Q: How does the starting nanobody sit on its target, a bacterial molybdenum-pterin-binding protein?

The target: MIEAKISFINSHEGINLIEFTNEIQKFYMLSLELDENIKIHQKVNLSFKSTECLIHKERLNTSFINEFYVKIEAIFQGKIITIVRVKNEFCIFEAQISTKAFNNLNLTTNECIYVYINPSSLFIKEYLC

The nanobody: QVQLQESGGGLVQAGGSLRLSCTASGRTSSIYEMGWFRQAPGKDREFVAAIILKKGLTDNAGSVKGRFTISRDNAKNTVYLQMNSLKPEDTAVYYCAAEEDPDGFSLPEWDYWGQGTQVTVSS

Computed backbone of the complex, before any changes:
């Protein structure tokens, strides 16, 4: 989960791209709704589902523009599902992927990787004072 | 309001086995993960193994992989550390730890700790 604040709102015909910053990087959420609490400088906690993570060892130029450079802290490998716990200086989260995909990626603990989140998958978990 | 109680430590010969137990009590329904750490004299506490309770998925430190196995009995609110092929280097105080659901918060921290159980491996 990521503490950030709203830094820009780009709206057109009811479609909104909301930009957040945590002073290290920016984040983008696509929304078809604007809550009255969505305003410049509003502090929030951002989140996403562990099943919505795209993982790659190398940096990608992709439509999933929320990029996280993270270190693998733990790997919980099951027969069908593998949970990869990752961390950097401002966040820690889990990515749930198929064990087939995990094996194909050849991931190891302490390795640094990239995780990508679609703007449509990023959401405001809570508003902060 | 979770209390953790370790048991099963003791003295064992090199090459031997021990099984540690950790029983959780109190508000145990909020526990997401349980694990084992150890601290040898004059050294920092180090991670040994962890298990995600509901899914049963495990992680082991490289130094104990293939020798130690963490497991669970959710009905008893208990996790176990089966330690095989013990070496004198495994001598330490072993601590049980638990982490509540990390949902909604910054960095996960191990929220609860047991008092530890001594494991001594003689050569």
């Amino acid at each position: 989960m990521i503490e950030a604040k709203i830094s820009f709102i780009n709206s057109h015909e009811g479609i909104n791209l909301i930009e957040f910053t945590n002073e290290i990087q920016k984040f983008y959420m696509l929304s078809l709704e604007l809550d009255e609490n969505i305003k410049i400088h509003q502090k929030v906690n951002l989140s996403f589902k562990s099943t919505e993570c795209l993982i790659h060892k190398e940096r990608l130029n992709t439509s999933f523009i929320n990029e996280f450079y993270v270190k693998i802290e733990a790997i919980f490998q099951g027969k069908i599902i593998t949970i990869v716990r990752v961390k950097n200086e401002f966040c820690i989260f889990e990515a749930q992927i198929s064990t087939k995909a995990f094996n194909n990626l050849n991931l190891t603990t302490n390795e640094c990787i990239y995780v990508y989140i679609n703007p449509s998958s990023l959401f405001i978990k809570e508003y902060l004072c | 309001q979770v209390q953790l109680q370790e048991s099963g430590g003791g003295l064992v010969q090199a090459g031997g086995s021990l099984r540690l137990s950790c029983t959780a009590s109190g508000r145990t329904s909020s526990i997401y993960e349980m694990g084992w750490f150890r601290q040898a004299p004059g050294k920092d506490r180090e991670f040994v193994a962890a298990i995600i309770l509901k899914k049963g998925l495990t992680d082991n430190a490289g130094s104990v992989k293939g020798r130690f196995t963490i497991s669970r009995d959710n009905a008893k609110n208990t996790v176990y550390l089966q330690m095989n092929s013990l070496k004198p280097e495994d001598t330490a105080v072993y601590y049980c730890a638990a982490e509540e659901d990390p949902d909604g918060f910054s960095l996960p921290e191990w929220d609860y700790w047991g008092q530890g159980t001594q494991v001594t491996v003689s050569s």

A: Its CDR2 covers a hydrophobic patch: I52, L57 and D59 meet target F76, while K55 and L57 meet target I83. In CDR1, Y32 hydrogen-bonds to target E94 and E33 forms a salt bridge with target R85. In CDR3, D103 pairs with target K125, and L107 and P108 rest on target I92. Numbering is sequential along each chain, with no antibody scheme. However plausible, all structures and binding effects here are predictions, not measurements.

Q: What does swapping the binder's G to D at position 104 do?

A: This CDR3 glycine has no stable target contact. The mutant is predicted to bind worse and cannot be placed reliably. The loop may need glycine's small size or flexibility.

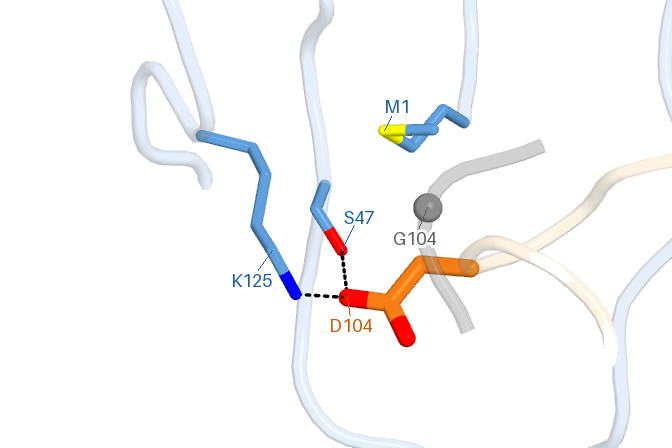
G to D at position 104, old residue in gray and new in orange, with target M1, S47 and K125 in blue. Here and below, any dashes link polar atoms that lie close in one sampled model; the description keeps to bonds found in a majority of the models.

Q: And L to S at position 57?

A: L57 lies against target F76 and I83. The modelled interface deteriorates, leaving the pose uncertain. Serine is probably too small and polar to cover that patch.

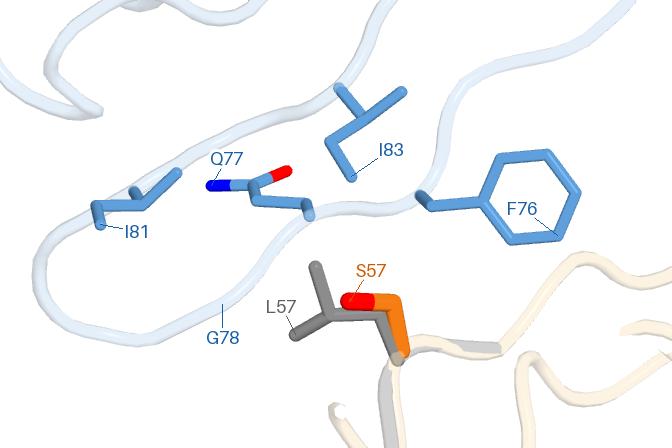
L to S at position 57, overlaid on the earlier pose near target F76 and I83.

Q: What about P to D at position 108 with W to Y at position 110?

A: In CDR3, P108 touches target I92, while W110 has no steady partner. The modelled interface improves, making this mutant the incumbent, the design that further swaps build on. Neither new residue holds a target contact, but the pose shifts and binder F105 meets target R85 and I92. Neither swap can be credited alone.

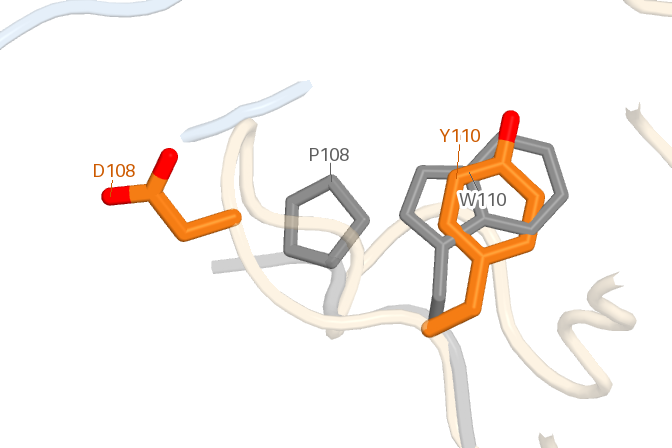
P to D at position 108 and W to Y at position 110, with the old binder overlaid on the new pose.

Q: How does L to I at position 57 fare?

A: The leucine still covers target F76 and I83, and predicted binding is worse after the swap. Isoleucine keeps target F76 but trades I83 for Q77 and G78, suggesting that shape matters alongside hydrophobicity.

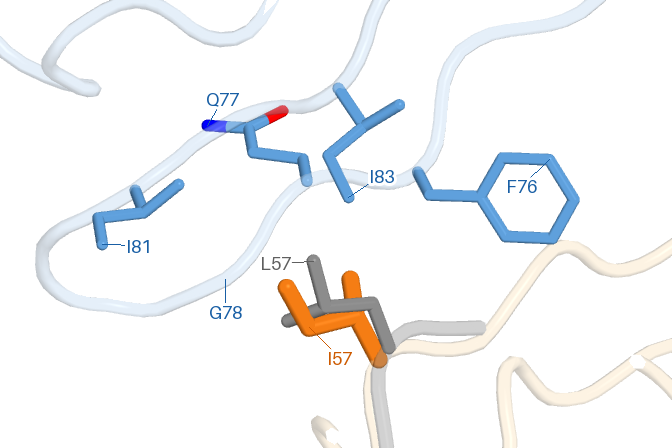
L to I at position 57, with target F76, Q77, G78 and I83.

Q: And I to V at position 52?

A: In the incumbent, I52 also sits against target F76 and I83. The modelled interface deteriorates sharply, and no reliable pose emerges. Valine, one carbon smaller, may fit the patch poorly.

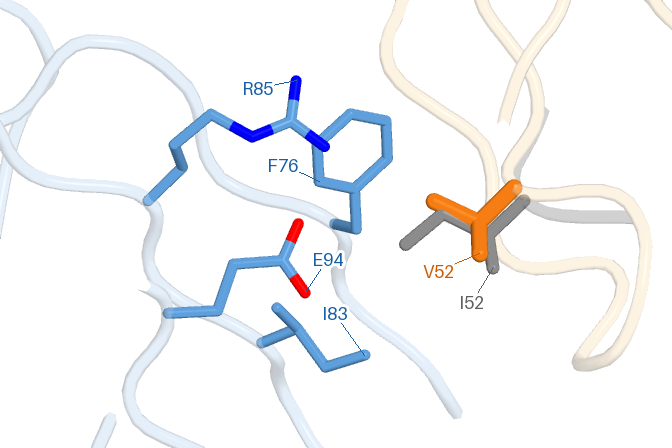
I to V at position 52, with target F76, I83, R85 and E94.

Q: Suppose I to Y at position 52 comes with D to F at position 103?

A: I52 contacts target F76 and I83, while D103 now only grazes target M1. This mutant is predicted to bind far worse. Its placement is uncertain, and the two effects cannot be separated here.

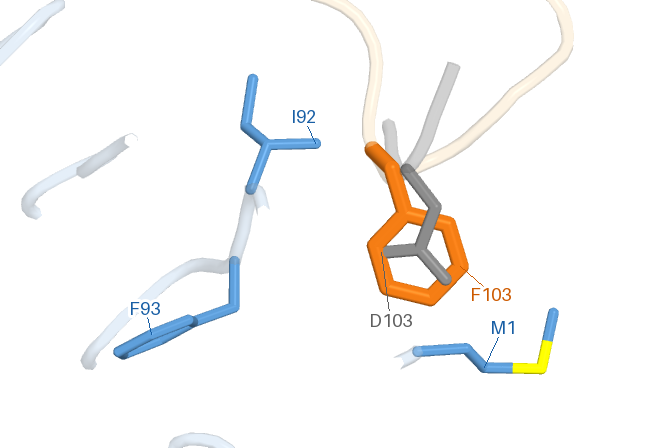
D to F at position 103, overlaid on the earlier pose near target M1, I92 and F93.

Q: What about S to M at position 106?

A: This CDR3 serine has no lasting contact. The mutant is predicted to bind better and becomes the incumbent. M106 lies against target R85, I92 and E94, and its backbone hydrogen-bonds to that of I92. Binder F105 moves from target R85 and I92 to M1, I2 and S47. Methionine's long, flexible side chain probably fills space that serine cannot.

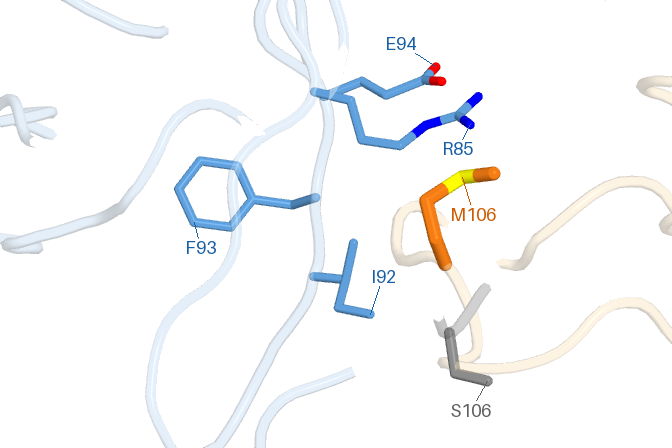
S to M at position 106, with the old binder overlaid on the new pose near target R85, I92 and E94.

Q: And A to K at position 50?

A: A50, in CDR2, touches target F76. Here the modelled interface deteriorates. Lysine keeps that contact and binder K55 gains target I81, but the new positive charge sits near target R85, which likely repels it.

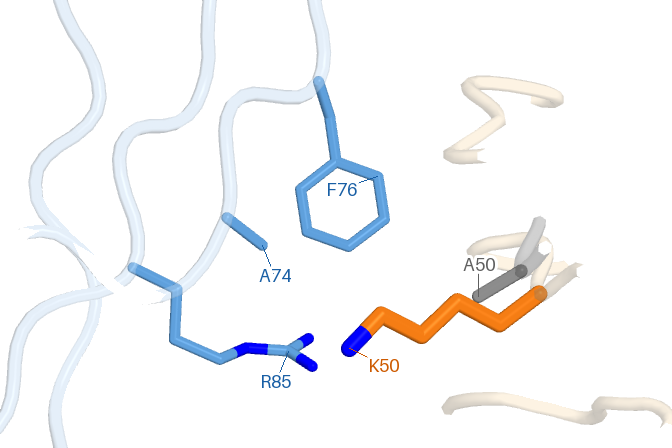
A to K at position 50, with target A74, F76 and R85.

Q: What happens with G to F at position 104?

A: The glycine just brushes target F93. Predicted binding is far worse. F104 reaches target M1, but binder F105 loses target M1, I2 and S47, so the added ring seems to displace its neighbor.

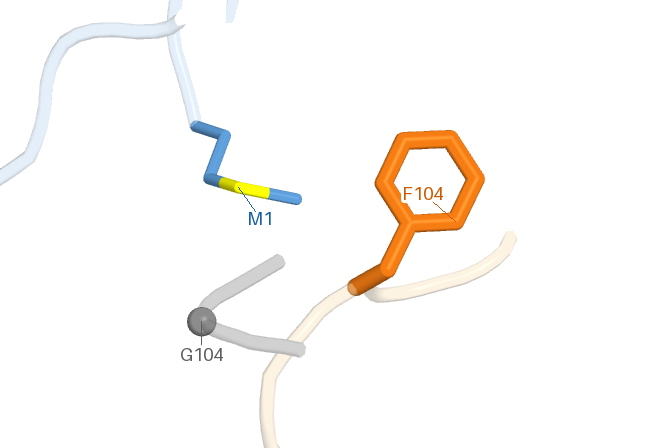
G to F at position 104, with the old binder overlaid on the new pose near target M1.

Q: And E to D at position 33?

A: E33 pairs with target R85, close to the like-charged target E94. The mutant is predicted to bind worse. Aspartate keeps the salt bridge and avoids the like charge, so the contacts do not explain the loss.

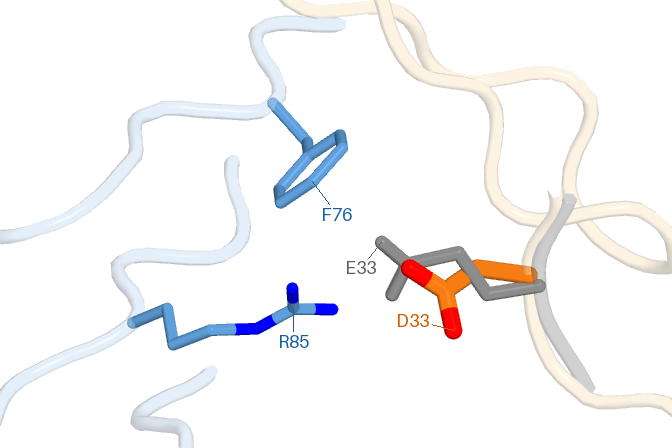
E to D at position 33, with target F76 and R85.

Q: What does D to F at position 103 do alone?

A: D103 now rests against target K125, and the modelled interface deteriorates with the swap. F103 finds target F93 and binder K55 hydrogen-bonds to target Q96, but binder F105 loses target I2, S47 and C91. Those losses may outweigh the gains.

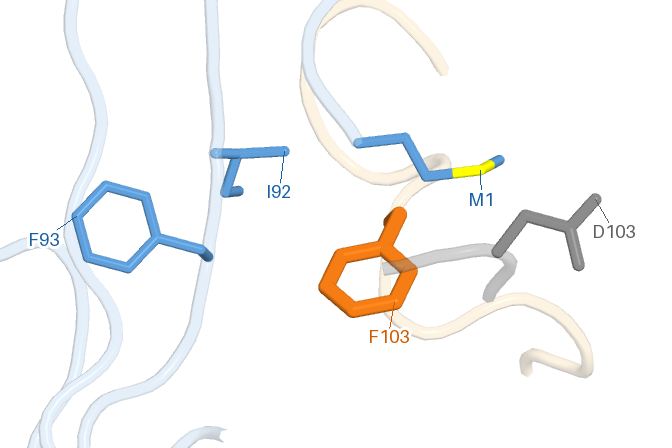
D to F at position 103, with the old binder overlaid on the new pose near target M1, I92 and F93.

Q: How about T to W at position 58?

A: T58, in CDR2, skims target I75, F76 and Q77. Predicted binding is about the same, so the incumbent stays. Binder D59 gains a hydrogen bond to the backbone of target I75, but tryptophan only skims the same residues, its bulk apparently unused.

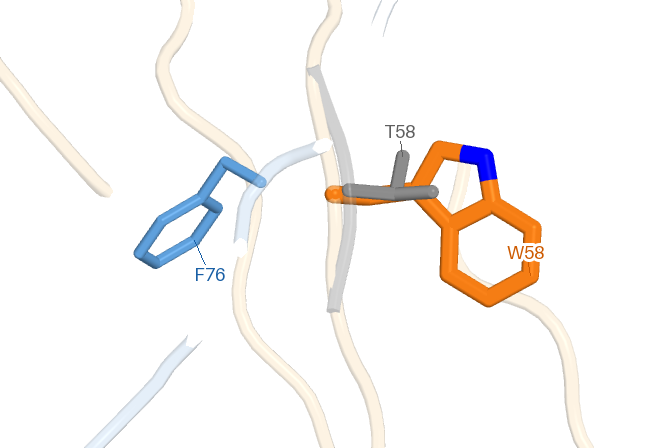
T to W at position 58, with target F76.

Q: And P to R at position 102?

A: This CDR3 proline has no steady target partner. The modelled interface improves greatly, and the mutant takes over as incumbent. Arginine has no steady partner either, and binder F105 loses target C91, so these contacts do not explain the gain. Removing proline might let the loop settle differently.

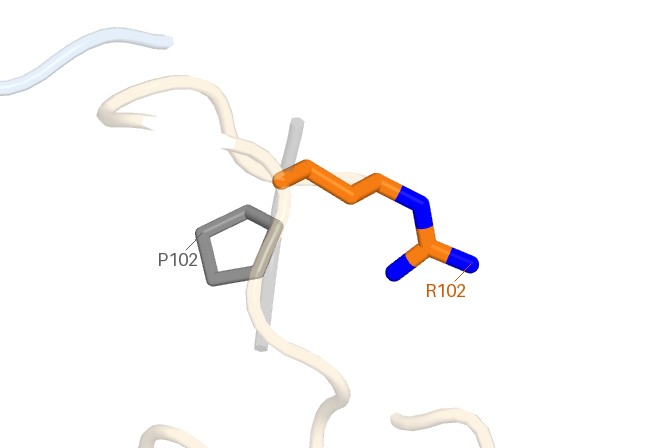
P to R at position 102.

Q: What comes of Y to Q at position 32?

A: Y32 leans on target E94 and hydrogen-bonds to it. The mutant is predicted to bind worse. Glutamine keeps neither interaction, probably lacking the ring's reach and surface.

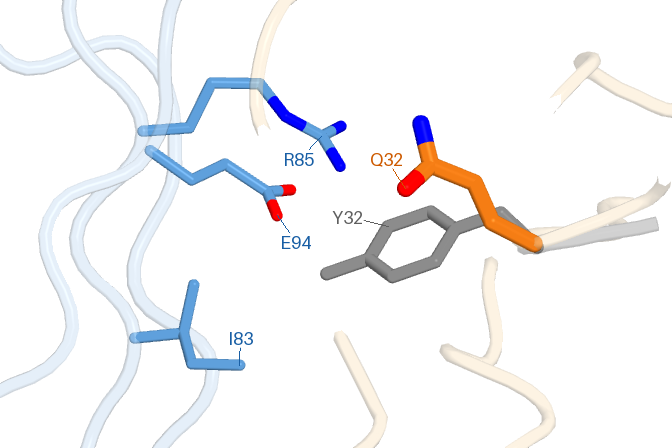
Y to Q at position 32, with target I83, R85 and E94.

Q: And I to Y at position 52 by itself?

A: I52 still covers target F76 and I83. Predicted binding is far worse, with no dependable pose. Since both smaller valine and larger tyrosine fare badly, the site seems to demand a close fit.

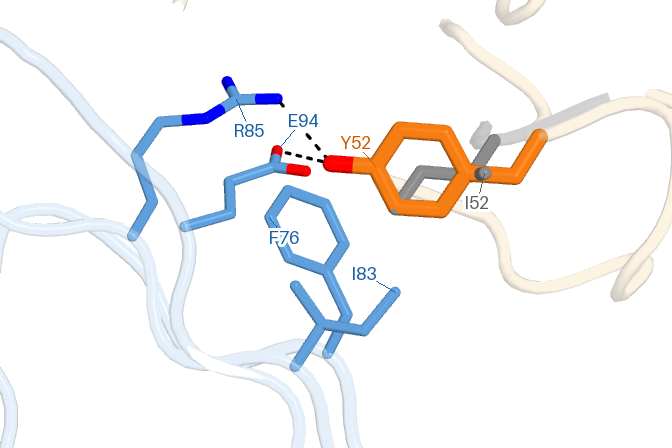
I to Y at position 52, with target F76, I83, R85 and E94.

Q: What does L to I at position 57 do in this incumbent?

A: L57 again contacts target F76 and I83. This time the modelled interface holds about level, and the incumbent keeps leucine. Isoleucine meets target F76, Q77 and G78 as before, so its cost apparently depends on the rest of the binder.

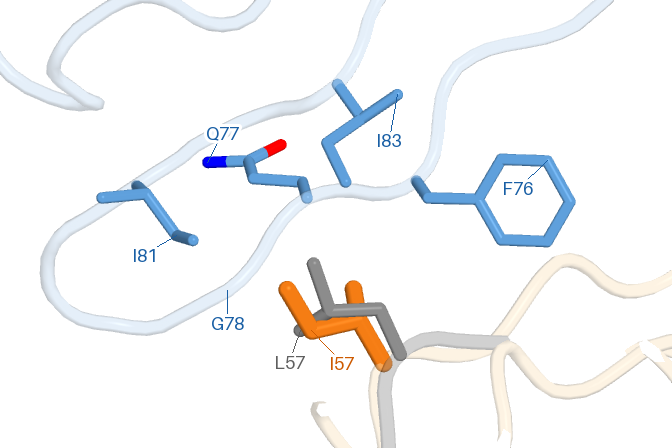
L to I at position 57, with target F76, Q77, G78 and I83.

Q: What about Y to F at position 32 with G to E at position 104?

A: Both old residues hydrogen-bond to target E94: Y32 while leaning on it, G104 now backbone to backbone. The modelled interface deteriorates severely, with no trustworthy pose. Losing the hydroxyl, crowding the loop or adding a negative charge could each contribute.

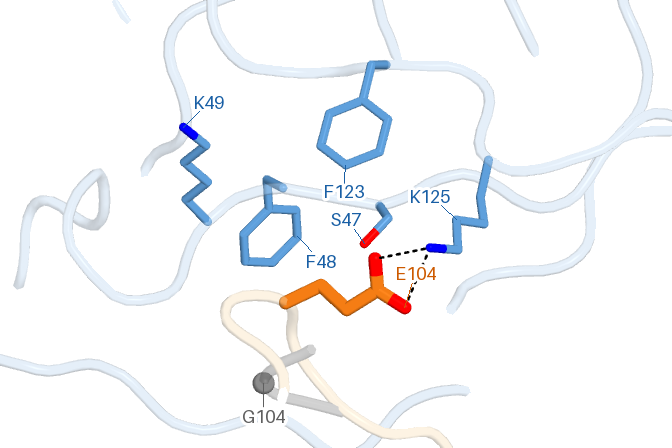
G to E at position 104, with target S47, F48, K49 and K125.

Q: Which design comes out best?

A: The one carrying P to R at position 102, S to M at position 106, P to D at position 108 and W to Y at position 110. It has a confidently modelled interface and is predicted to bind far better than the start.

Its sequence: QVQLQESGGGLVQAGGSLRLSCTASGRTSSIYEMGWFRQAPGKDREFVAAIILKKGLTDNAGSVKGRFTISRDNAKNTVYLQMNSLKPEDTAVYYCAAEEDRDGFMLDEYDYWGQGTQVTVSS

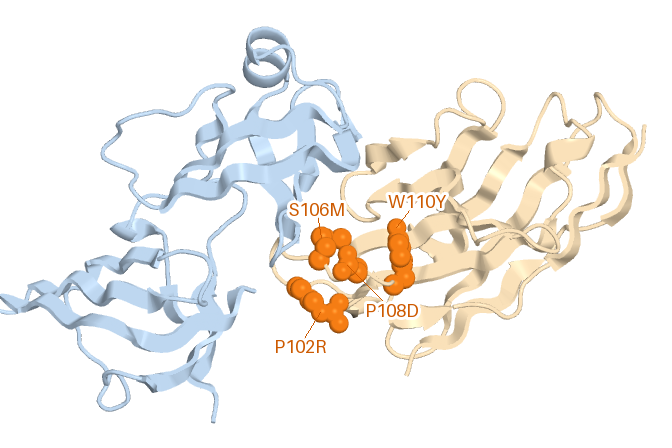
The final complex, target in pale blue and binder in pale orange, with side chains changed from the start as orange spheres.

Q: So what does this target want from a binder?

A: The predictions favor closely fitting aliphatic side chains over target F76 and I83: isoleucine at binder position 52 and, less strictly, leucine at 57. Beside them, they favor binder Y32 for target E94 and binder E33 for target R85.

In CDR3, they favor G104 and M106, whose backbones bond to target E94 and I92 respectively, and room for the ring of binder F105 against target M1, I2, S47, F48 and F93. Binder D103 and D108 end up paired with target K125 and K87, and arginine is preferred to proline at 102 for unclear reasons.

They argue against resizing binder position 52, serine at 57, glutamine at 32, a shorter acid at 33, a positive charge at 50 near target R85, and added bulk at 103 or 104.